# Designing a minibinder against a gp6-like head-tail connector protein

A binder for this site has to cover nonpolar side chains while accommodating the acidic, basic and amide groups around them, which are costly to bury without a partner. The surface is mostly helical and belongs to a phage gp6-like head-tail connector protein from Oscillospiraceae.

Target sequence: MTTWSETIRARLMAYCRIDVLEDGEEDLLKTLYLSAVAYLAGADISEPEADTPRRAQYDLCVNALVLDAYDKRGTTVSGSALTDNREYRGTFLQLQATEPVSESDT

Starting minibinder, 83 residues: SVARIRRIVAFPARLVEEAKIEELPSFAEDLRRAYALKLEVSLEHIDASGKSPEEVAREKARVTTVVREGLRSLLEQIERRLQ

Folding the sequences together gives this model.
Amino acid sequence: MTTWSETIRARLMAYCRIDVLEDGEEDLLKTLYLSAVAYLAGADISEPEADTPRRAQYDLCVNALVLDAYDKRGTTVSGSALTDNREYRGTFLQLQATEPVSESDT
Amino acid sequence: SVARIRRIVAFPARLVEEAKIEELPSFAEDLRRAYALKLEVSLEHIDASGKSPEEVAREKARVTTVVREGLRSLLEQIERRLQ
């Protein structure tokens, strides 16, 4: 289940090099995070368990999506803008291809 | 499941369509790697309990075919753009 948390906020602030959140920036960052999660879910990539190697790869993809949109002042993420980022692309394709099968997906 | 595999092929096909020509050779390499892992994982997760050896073999063959056909489709799309 997707949860916006202080830990996630701090990580995204560090990744995007944000020292202080100005008015409205927390809501934007949360929106971009949730957009990244939804984008990956639409590609059949579910949120992995915390503190696992797969979660680290997932977080890498989330960070790249959020940073790209944040740099462009967008309100939604775009994975197609990252097709020339091979580190993102390779990680994304691997996550999608190896997504664990869930009985609820039948 | 075949439906899930078809879903995950449609998404990369869109990304291939949007990628620049110079990205396509490395994209193909990344796809080959990802789908090799997909096949390995899919075969390892076939549940053999309560199934005859013939049923397990048929299921492995079906999974292999679907995964390989998915990869082949994506690679053919890339080849058409490189020509």

All structures and effects on binding described here were computed rather than measured. Each design was made from, and compared with, the best one so far, called the template.

In the starting model, binder helix 1 lay against target Tyr39, Ala43, Asp44, Thr83, Phe92, Leu93 and Gln96. Binder helix 2 ran along the target from Thr83 to Ala97, passing Arg86, Arg89 and Leu93.

## The Leu93 surface and its polar border

F27D was evaluated for its effect on binding, and the prediction was strongly unfavorable. Phe27, on binder helix 2, had rested against target Arg89 and Leu93, whereas the Asp27 design could not be placed reliably on the target. An acid might seem a natural partner for arginine, but this position probably needed the ring's broad nonpolar surface.

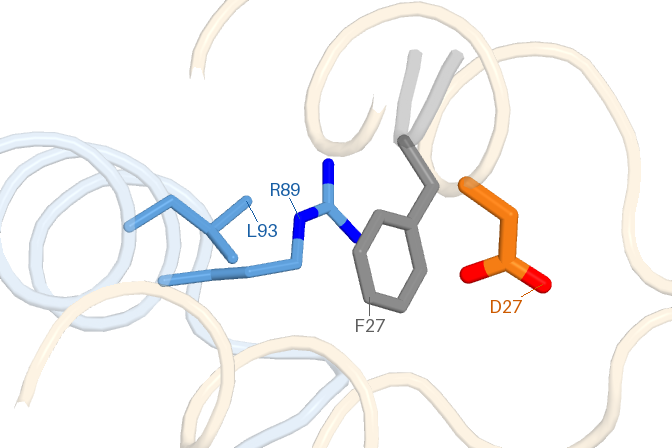
F27D overlaid on the template's pose, with the old side chain in gray, the new one in orange and target Arg89 and Leu93 in blue. Here and below, any dashes link polar atoms that lie close in one sampled model; the discussion ignores those that don't recur across predictions.

The P12K/L37N substitutions were neutral with respect to predicted affinity. On binder helix 1, Lys12 kept proline's contacts with target Leu93 and Gln96 and added a hydrogen bond to the latter. On helix 2, Asn37 replaced leucine's packing against target Gln94 with a hydrogen bond and also touched Thr98. The new polar contacts brought no net benefit, and neither mutation was kept.

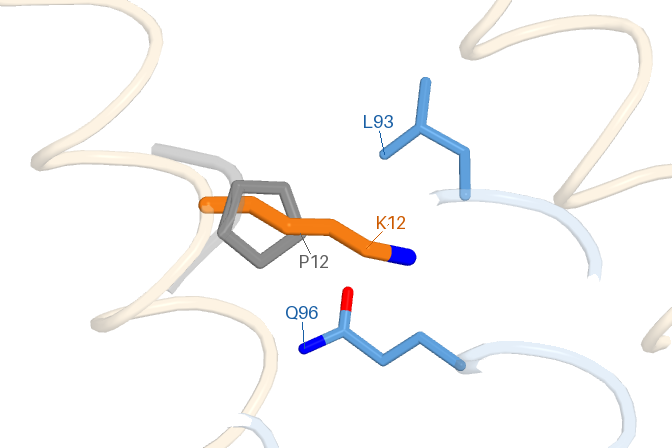
P12K beside target Leu93 and Gln96.

For the binder carrying R33P, modelled association was disfavored relative to the template. Binder Arg33 had sat near target Arg86, so the mutation removed a possible repulsion, yet no dependable bound arrangement emerged. Proline lacks a backbone amide hydrogen and may have distorted the middle of helix 2.

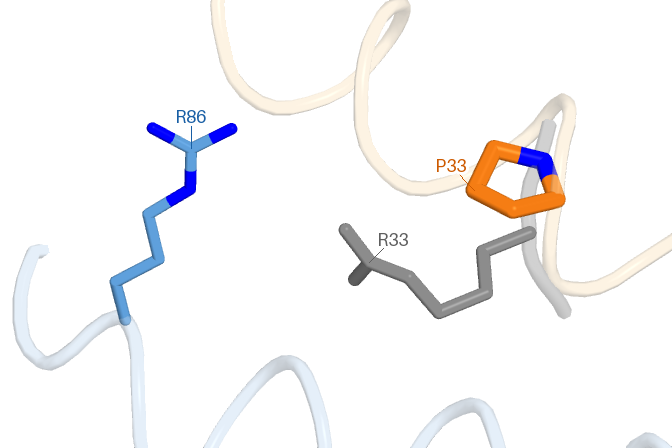
R33P with target Arg86.

With R33K/K38R, predicted binding stayed put, as did the template. On binder helix 2, Lys33 no longer approached target Arg86 or held any other contact. Arg38 lay against target Ala97, as lysine had, and added hydrogen bonds to the backbone of Gln96 and Ala97. The tolerance of Lys33 suggested that R33P had suffered more from gaining proline than from losing arginine.

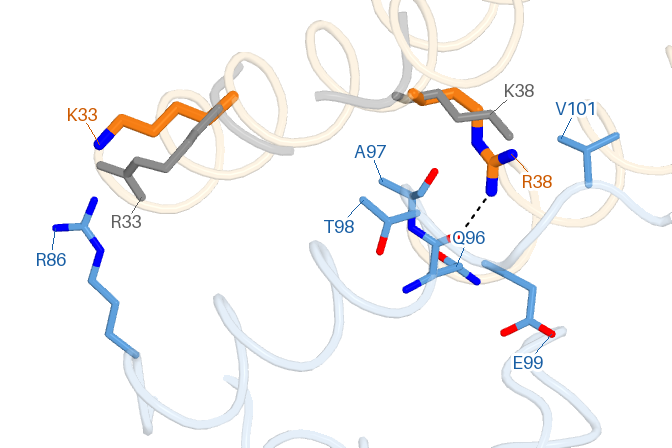
R33K/K38R with target Arg86, Gln96, Ala97 and nearby residues.

The S26D/D30S design's computed binding fell far short of the template's. On binder helix 2, Ser26 had hydrogen-bonded to target Arg89, Asp30 had formed salt bridges with Arg86 and Arg89, and both had leaned on Arg86. The new design had no reliable placement. Since the mutations only exchanged two residues, the location of the acid apparently mattered, although the loss could not be assigned to either alone.

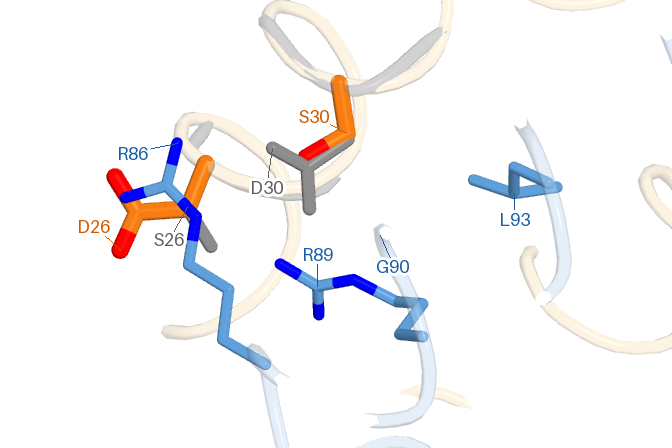
S26D/D30S overlaid on the template's pose, with target Arg86, Arg89, Gly90 and Leu93.

## Around Gln96 and Arg86

R7L/I8P was assessed for its effect on binding, and the computed call was neutral. On binder helix 1, Leu7 gave up arginine's salt bridge with target Asp44. Pro8 kept isoleucine's contact with target Gln96 but not with Asp44. This early part of the helix seemed forgiving, even of proline, and the template was unchanged.

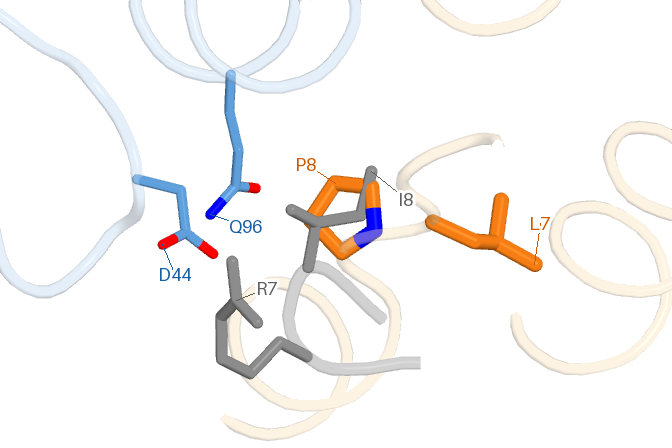
R7L/I8P near target Asp44 and Gln96.

The S26Y/P53E substitutions enhanced predicted affinity, and this design became the template. Tyr26, on binder helix 2, still lay against target Arg86 but lacked serine's hydrogen bond to Arg89. Position 53, on helix 3, had no lasting target contact before or after. Elsewhere, the backbones of binder Leu15 and Lys20 gained hydrogen bonds to target Thr83 and Asp84, respectively. Binder Glu23 lost its like-charge approach to Asp84, and Glu29 its salt bridge with Arg86. Aromatic rings can pack well against arginine, but this pair of mutations did not show which was responsible.

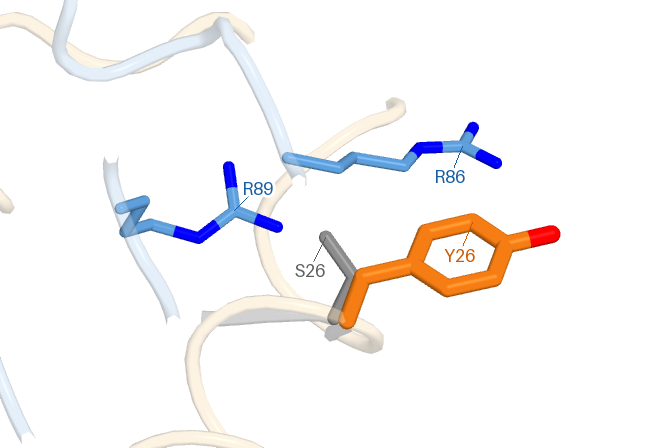
S26Y beside target Arg86 and Arg89.

For the binder carrying P12N, predicted association was strongly favored over the template, and the mutation was carried forward. In the template, binder Pro12 had touched only target Leu93; Asn12 instead hydrogen-bonded to Gln96. Binder Arg4 also gained a salt bridge with target Asp44, and binder Phe11 reached target Gly42. Removing proline may have relaxed helix 1, but Lys12 had also replaced it and bonded to Gln96 without a gain, albeit alongside L37N in an earlier template. The fit of the short, neutral amide therefore probably mattered.

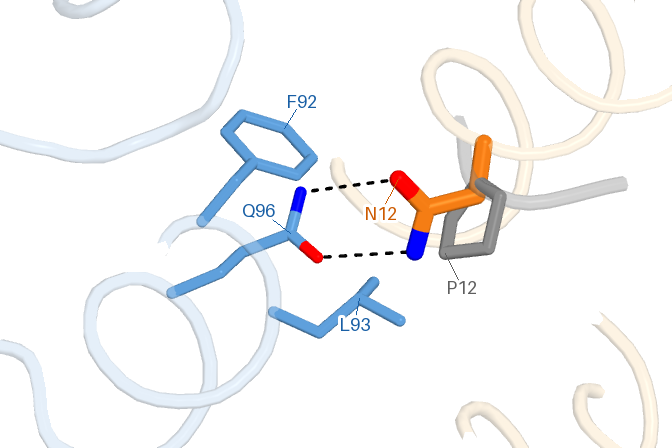
P12N with target Phe92, Leu93 and Gln96.

With R14P/Y26S, modelled binding held steady, and neither mutation was kept. Position 14 of binder helix 1 had no persistent target contact as arginine or proline. The restored Ser26 touched target Arg86 and recovered its hydrogen bond to Arg89, while binder Glu29 paired with Arg86 again. These polar contacts may have made up for the missing ring.

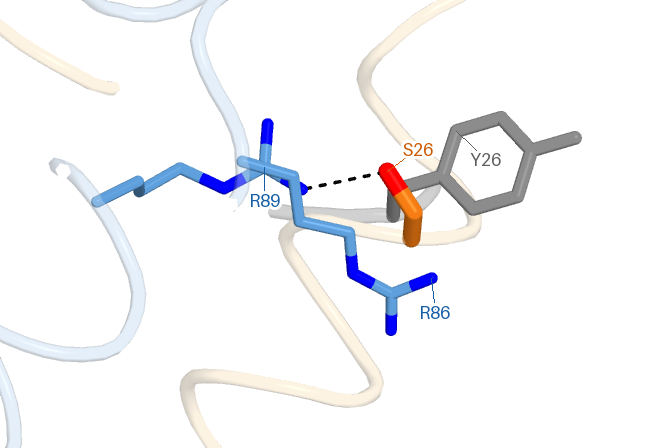
Y26S beside target Arg86 and Arg89.

## The binder's N-terminus and the helical faces

The S1T/A34I design's predicted binding underperformed the template by a wide margin. Binder Ser1 had only grazed target Asp105 and Thr106, and Thr1 still brushed Asp105. On helix 2, Ile34 extended alanine's contact with target Leu93 to Gln94, while binder Leu37 lost its contact with target Ala97. The bulky, branched side chain plausibly wedged the helices apart, though A34I was not tested alone.

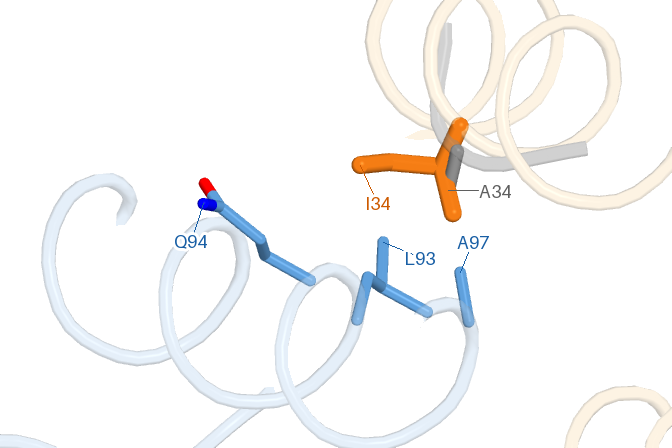
A34I against target Leu93, Gln94 and Ala97.

R4S was evaluated, and its predicted effect on binding was neutral, so the template kept arginine. Near the start of binder helix 1, Ser4 replaced the salt bridge to target Asp44 with a hydrogen bond. Binder Lys38 gained a hydrogen bond to the backbone of target Gln96, and binder Leu15 lost touch with target Thr83. A positive charge at position 4 appeared dispensable.

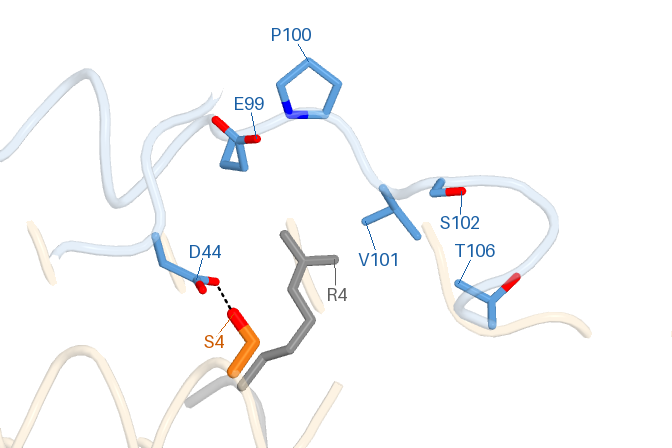
R4S with target Asp44, Glu99 to Ser102, and Thr106.

The R4S/Y26S substitutions were also neutral with respect to computed affinity and were not adopted. Binder Ser4 again hydrogen-bonded to target Asp44. Ser26 kept tyrosine's contact with target Arg86 and bonded to Arg89, while binder Glu29 and Asp30 gained salt bridges with Arg86. As R4S alone had been neutral, this suggested that Tyr26 offered little over serine once Asn12 was present.

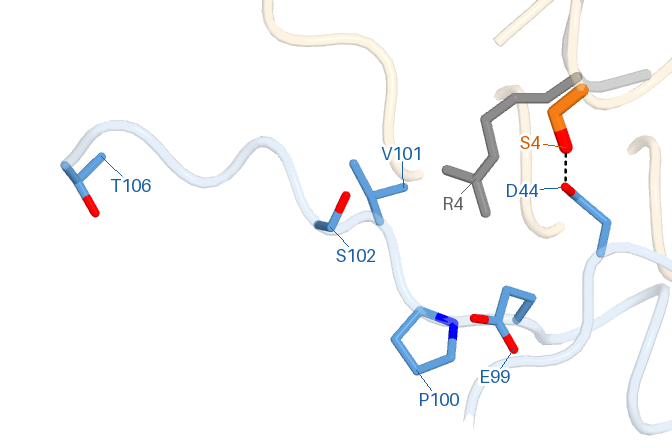
R4S in the R4S/Y26S design, with target Asp44, Glu99 to Ser102, and Thr106.

For the binder carrying F11Y/I46L, association was predicted to be disfavored relative to the template. Phe11, on binder helix 1, had nestled among target Tyr39, Gly42, Ala43 and Phe92. Tyr11 added a hydrogen bond to the backbone of Tyr39 but lost the contact with Phe92. Binder loop position 46 had no stable target contact in either form. The likelier cause was thus the hydroxyl, which may have drawn the ring away from its aromatic partner.

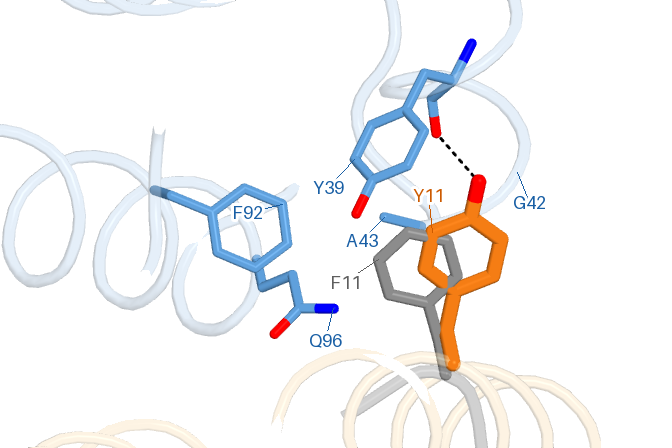
F11Y among target Tyr39, Gly42, Ala43, Phe92 and Gln96.

With K38L, expected binding stayed level, and lysine was retained. Leu38, on binder helix 2, rested on target Ala97 just as Lys38 had. Meanwhile, binder Arg4 traded its salt bridge for packing against target Asp44 and hydrogen bonds to the backbone of Asp44 and Gln96. Lysine, arginine and leucine all offer an aliphatic stretch, which may have been all that position 38 required.

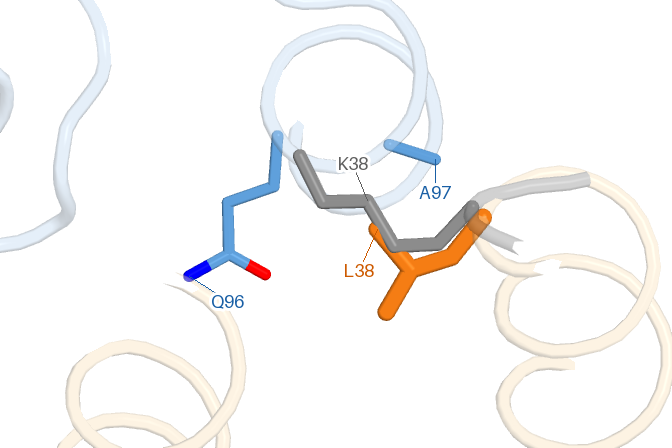
K38L beside target Gln96 and Ala97.

## The Asp84 region and the periphery

The K20R/E23Q design's modelled binding paralleled that of the template, which stayed in place. In the binder loop between helices 1 and 2, Arg20 kept lysine's contact with target Asp84 and added a salt bridge and a backbone hydrogen bond to it. On helix 2, Gln23 still touched Asp84 but exchanged glutamate's salt bridges with target Arg86 and Arg89 for a hydrogen bond to Arg89. The gains and losses may have cancelled.

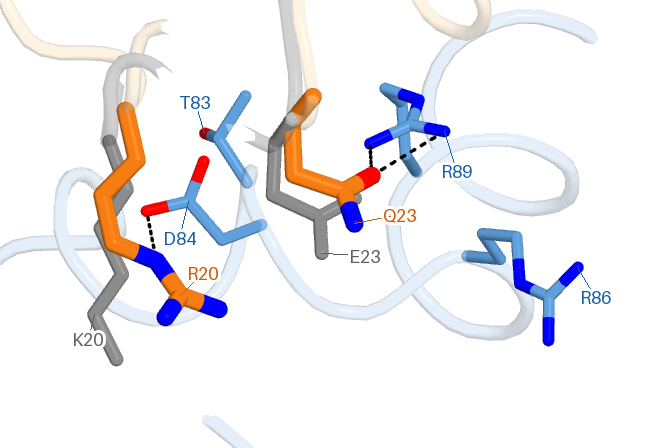
K20R/E23Q with target Thr83, Asp84, Arg86 and Arg89.

E18K was examined for its effect on binding, and the prediction was neutral. Glu18, on binder helix 1, had only skimmed target Gly79 and Ser80, and Lys18 found no regular partner. Binder Glu29 and Asp30 gained salt bridges with target Arg86, perhaps offset by the approach of binder Arg33 to the same positive charge. The mutation was not kept.

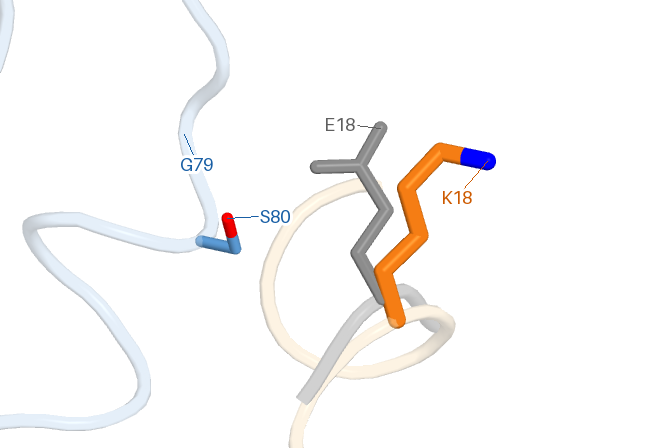
E18K near target Gly79 and Ser80.

The K20N/D47N substitutions left predicted affinity about the same and were not carried forward. Both lay in binder loops. Asn20 hydrogen-bonded through its backbone to target Asp84 in place of lysine's packing, an interaction that does not call for a particular side chain. Position 47 had no settled target contact as either acid or amide.

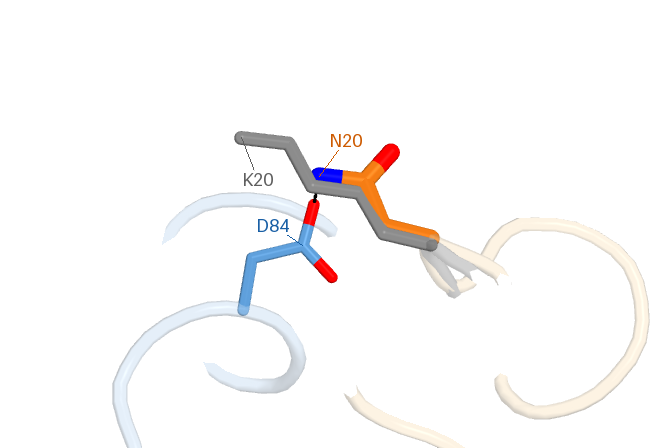
K20N beside target Asp84.

For the binder carrying L15M/D30I, computed association was less favorable than for the template. On binder helix 1, Met15 touched target Thr83 and Phe92, as leucine had. On helix 2, Ile30 lost aspartate's salt bridge with target Arg89 and instead lay against Arg89, Gly90 and Leu93. Nonpolar contact was probably a poor substitute for the charge pair, consistent with S26D/D30S, although the more flexible methionine could also have contributed.

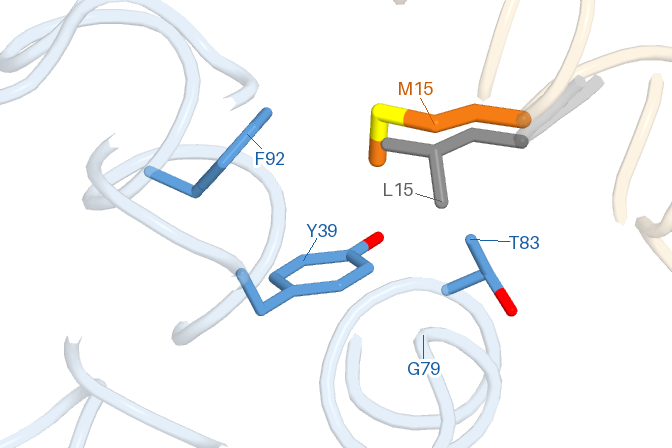
L15M with target Tyr39, Gly79, Thr83 and Phe92.

With E59K, predicted binding stayed where it was, and the template was retained. Position 59, on binder helix 3, made no sustained contact with the target as glutamate or lysine, which probably explained why reversing its charge mattered so little.

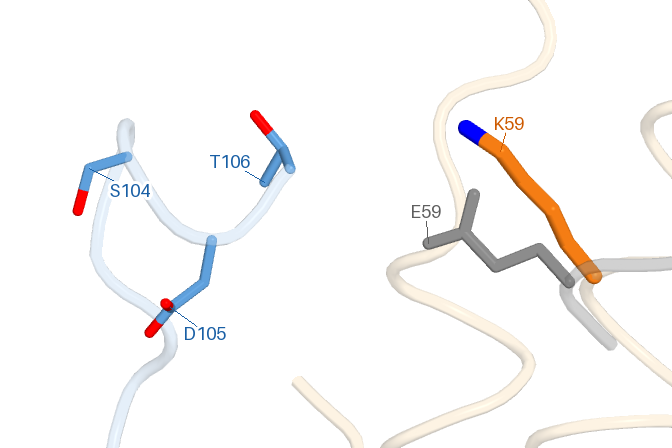
E59K with target Ser104, Asp105 and Thr106.

## The interface as a whole

The best design overall carried P12N/S26Y/P53E. Its predicted binding was far better than that of the starting design, and its interface was modelled with confidence.

Final sequence: SVARIRRIVAFNARLVEEAKIEELPYFAEDLRRAYALKLEVSLEHIDASGKSEEEVAREKARVTTVVREGLRSLLEQIERRLQ

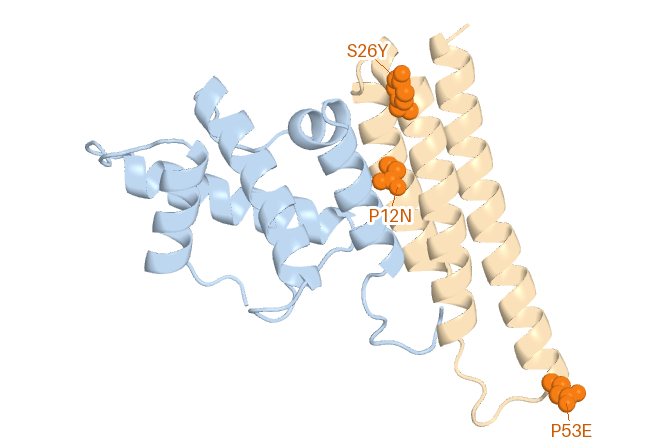
The final complex, with the target in pale blue, the binder in pale orange and the P12N/S26Y/P53E side chains as orange spheres.

The predictions favored a close-fitting nonpolar center bordered by well-placed polar groups. On binder helix 1, the clearest preference was for the short amide of Asn12 facing target Gln96. Beside it, the unsubstituted ring of Phe11 and the aliphatic Leu15 covered target Phe92. On binder helix 2, the favored arrangement set aromatic Phe27, the unvaried Leu31 and small Ala34 against target Leu93, with acidic Asp30 paired to target Arg89. The preferences at positions 11, 15, 30 and 34 were inferred from paired mutations and were less certain than those at 12 and 27.

Binder position 26 accepted tyrosine or serine against target Arg86, and positions 4, 18, 20 and 38 tolerated different chemistry without a predicted gain. The changes to avoid, as far as the predictions showed, were an acid at 27, proline at 33 and, more tentatively, loss of the acid at 30, branched bulk at 34 and a ring hydroxyl at 11.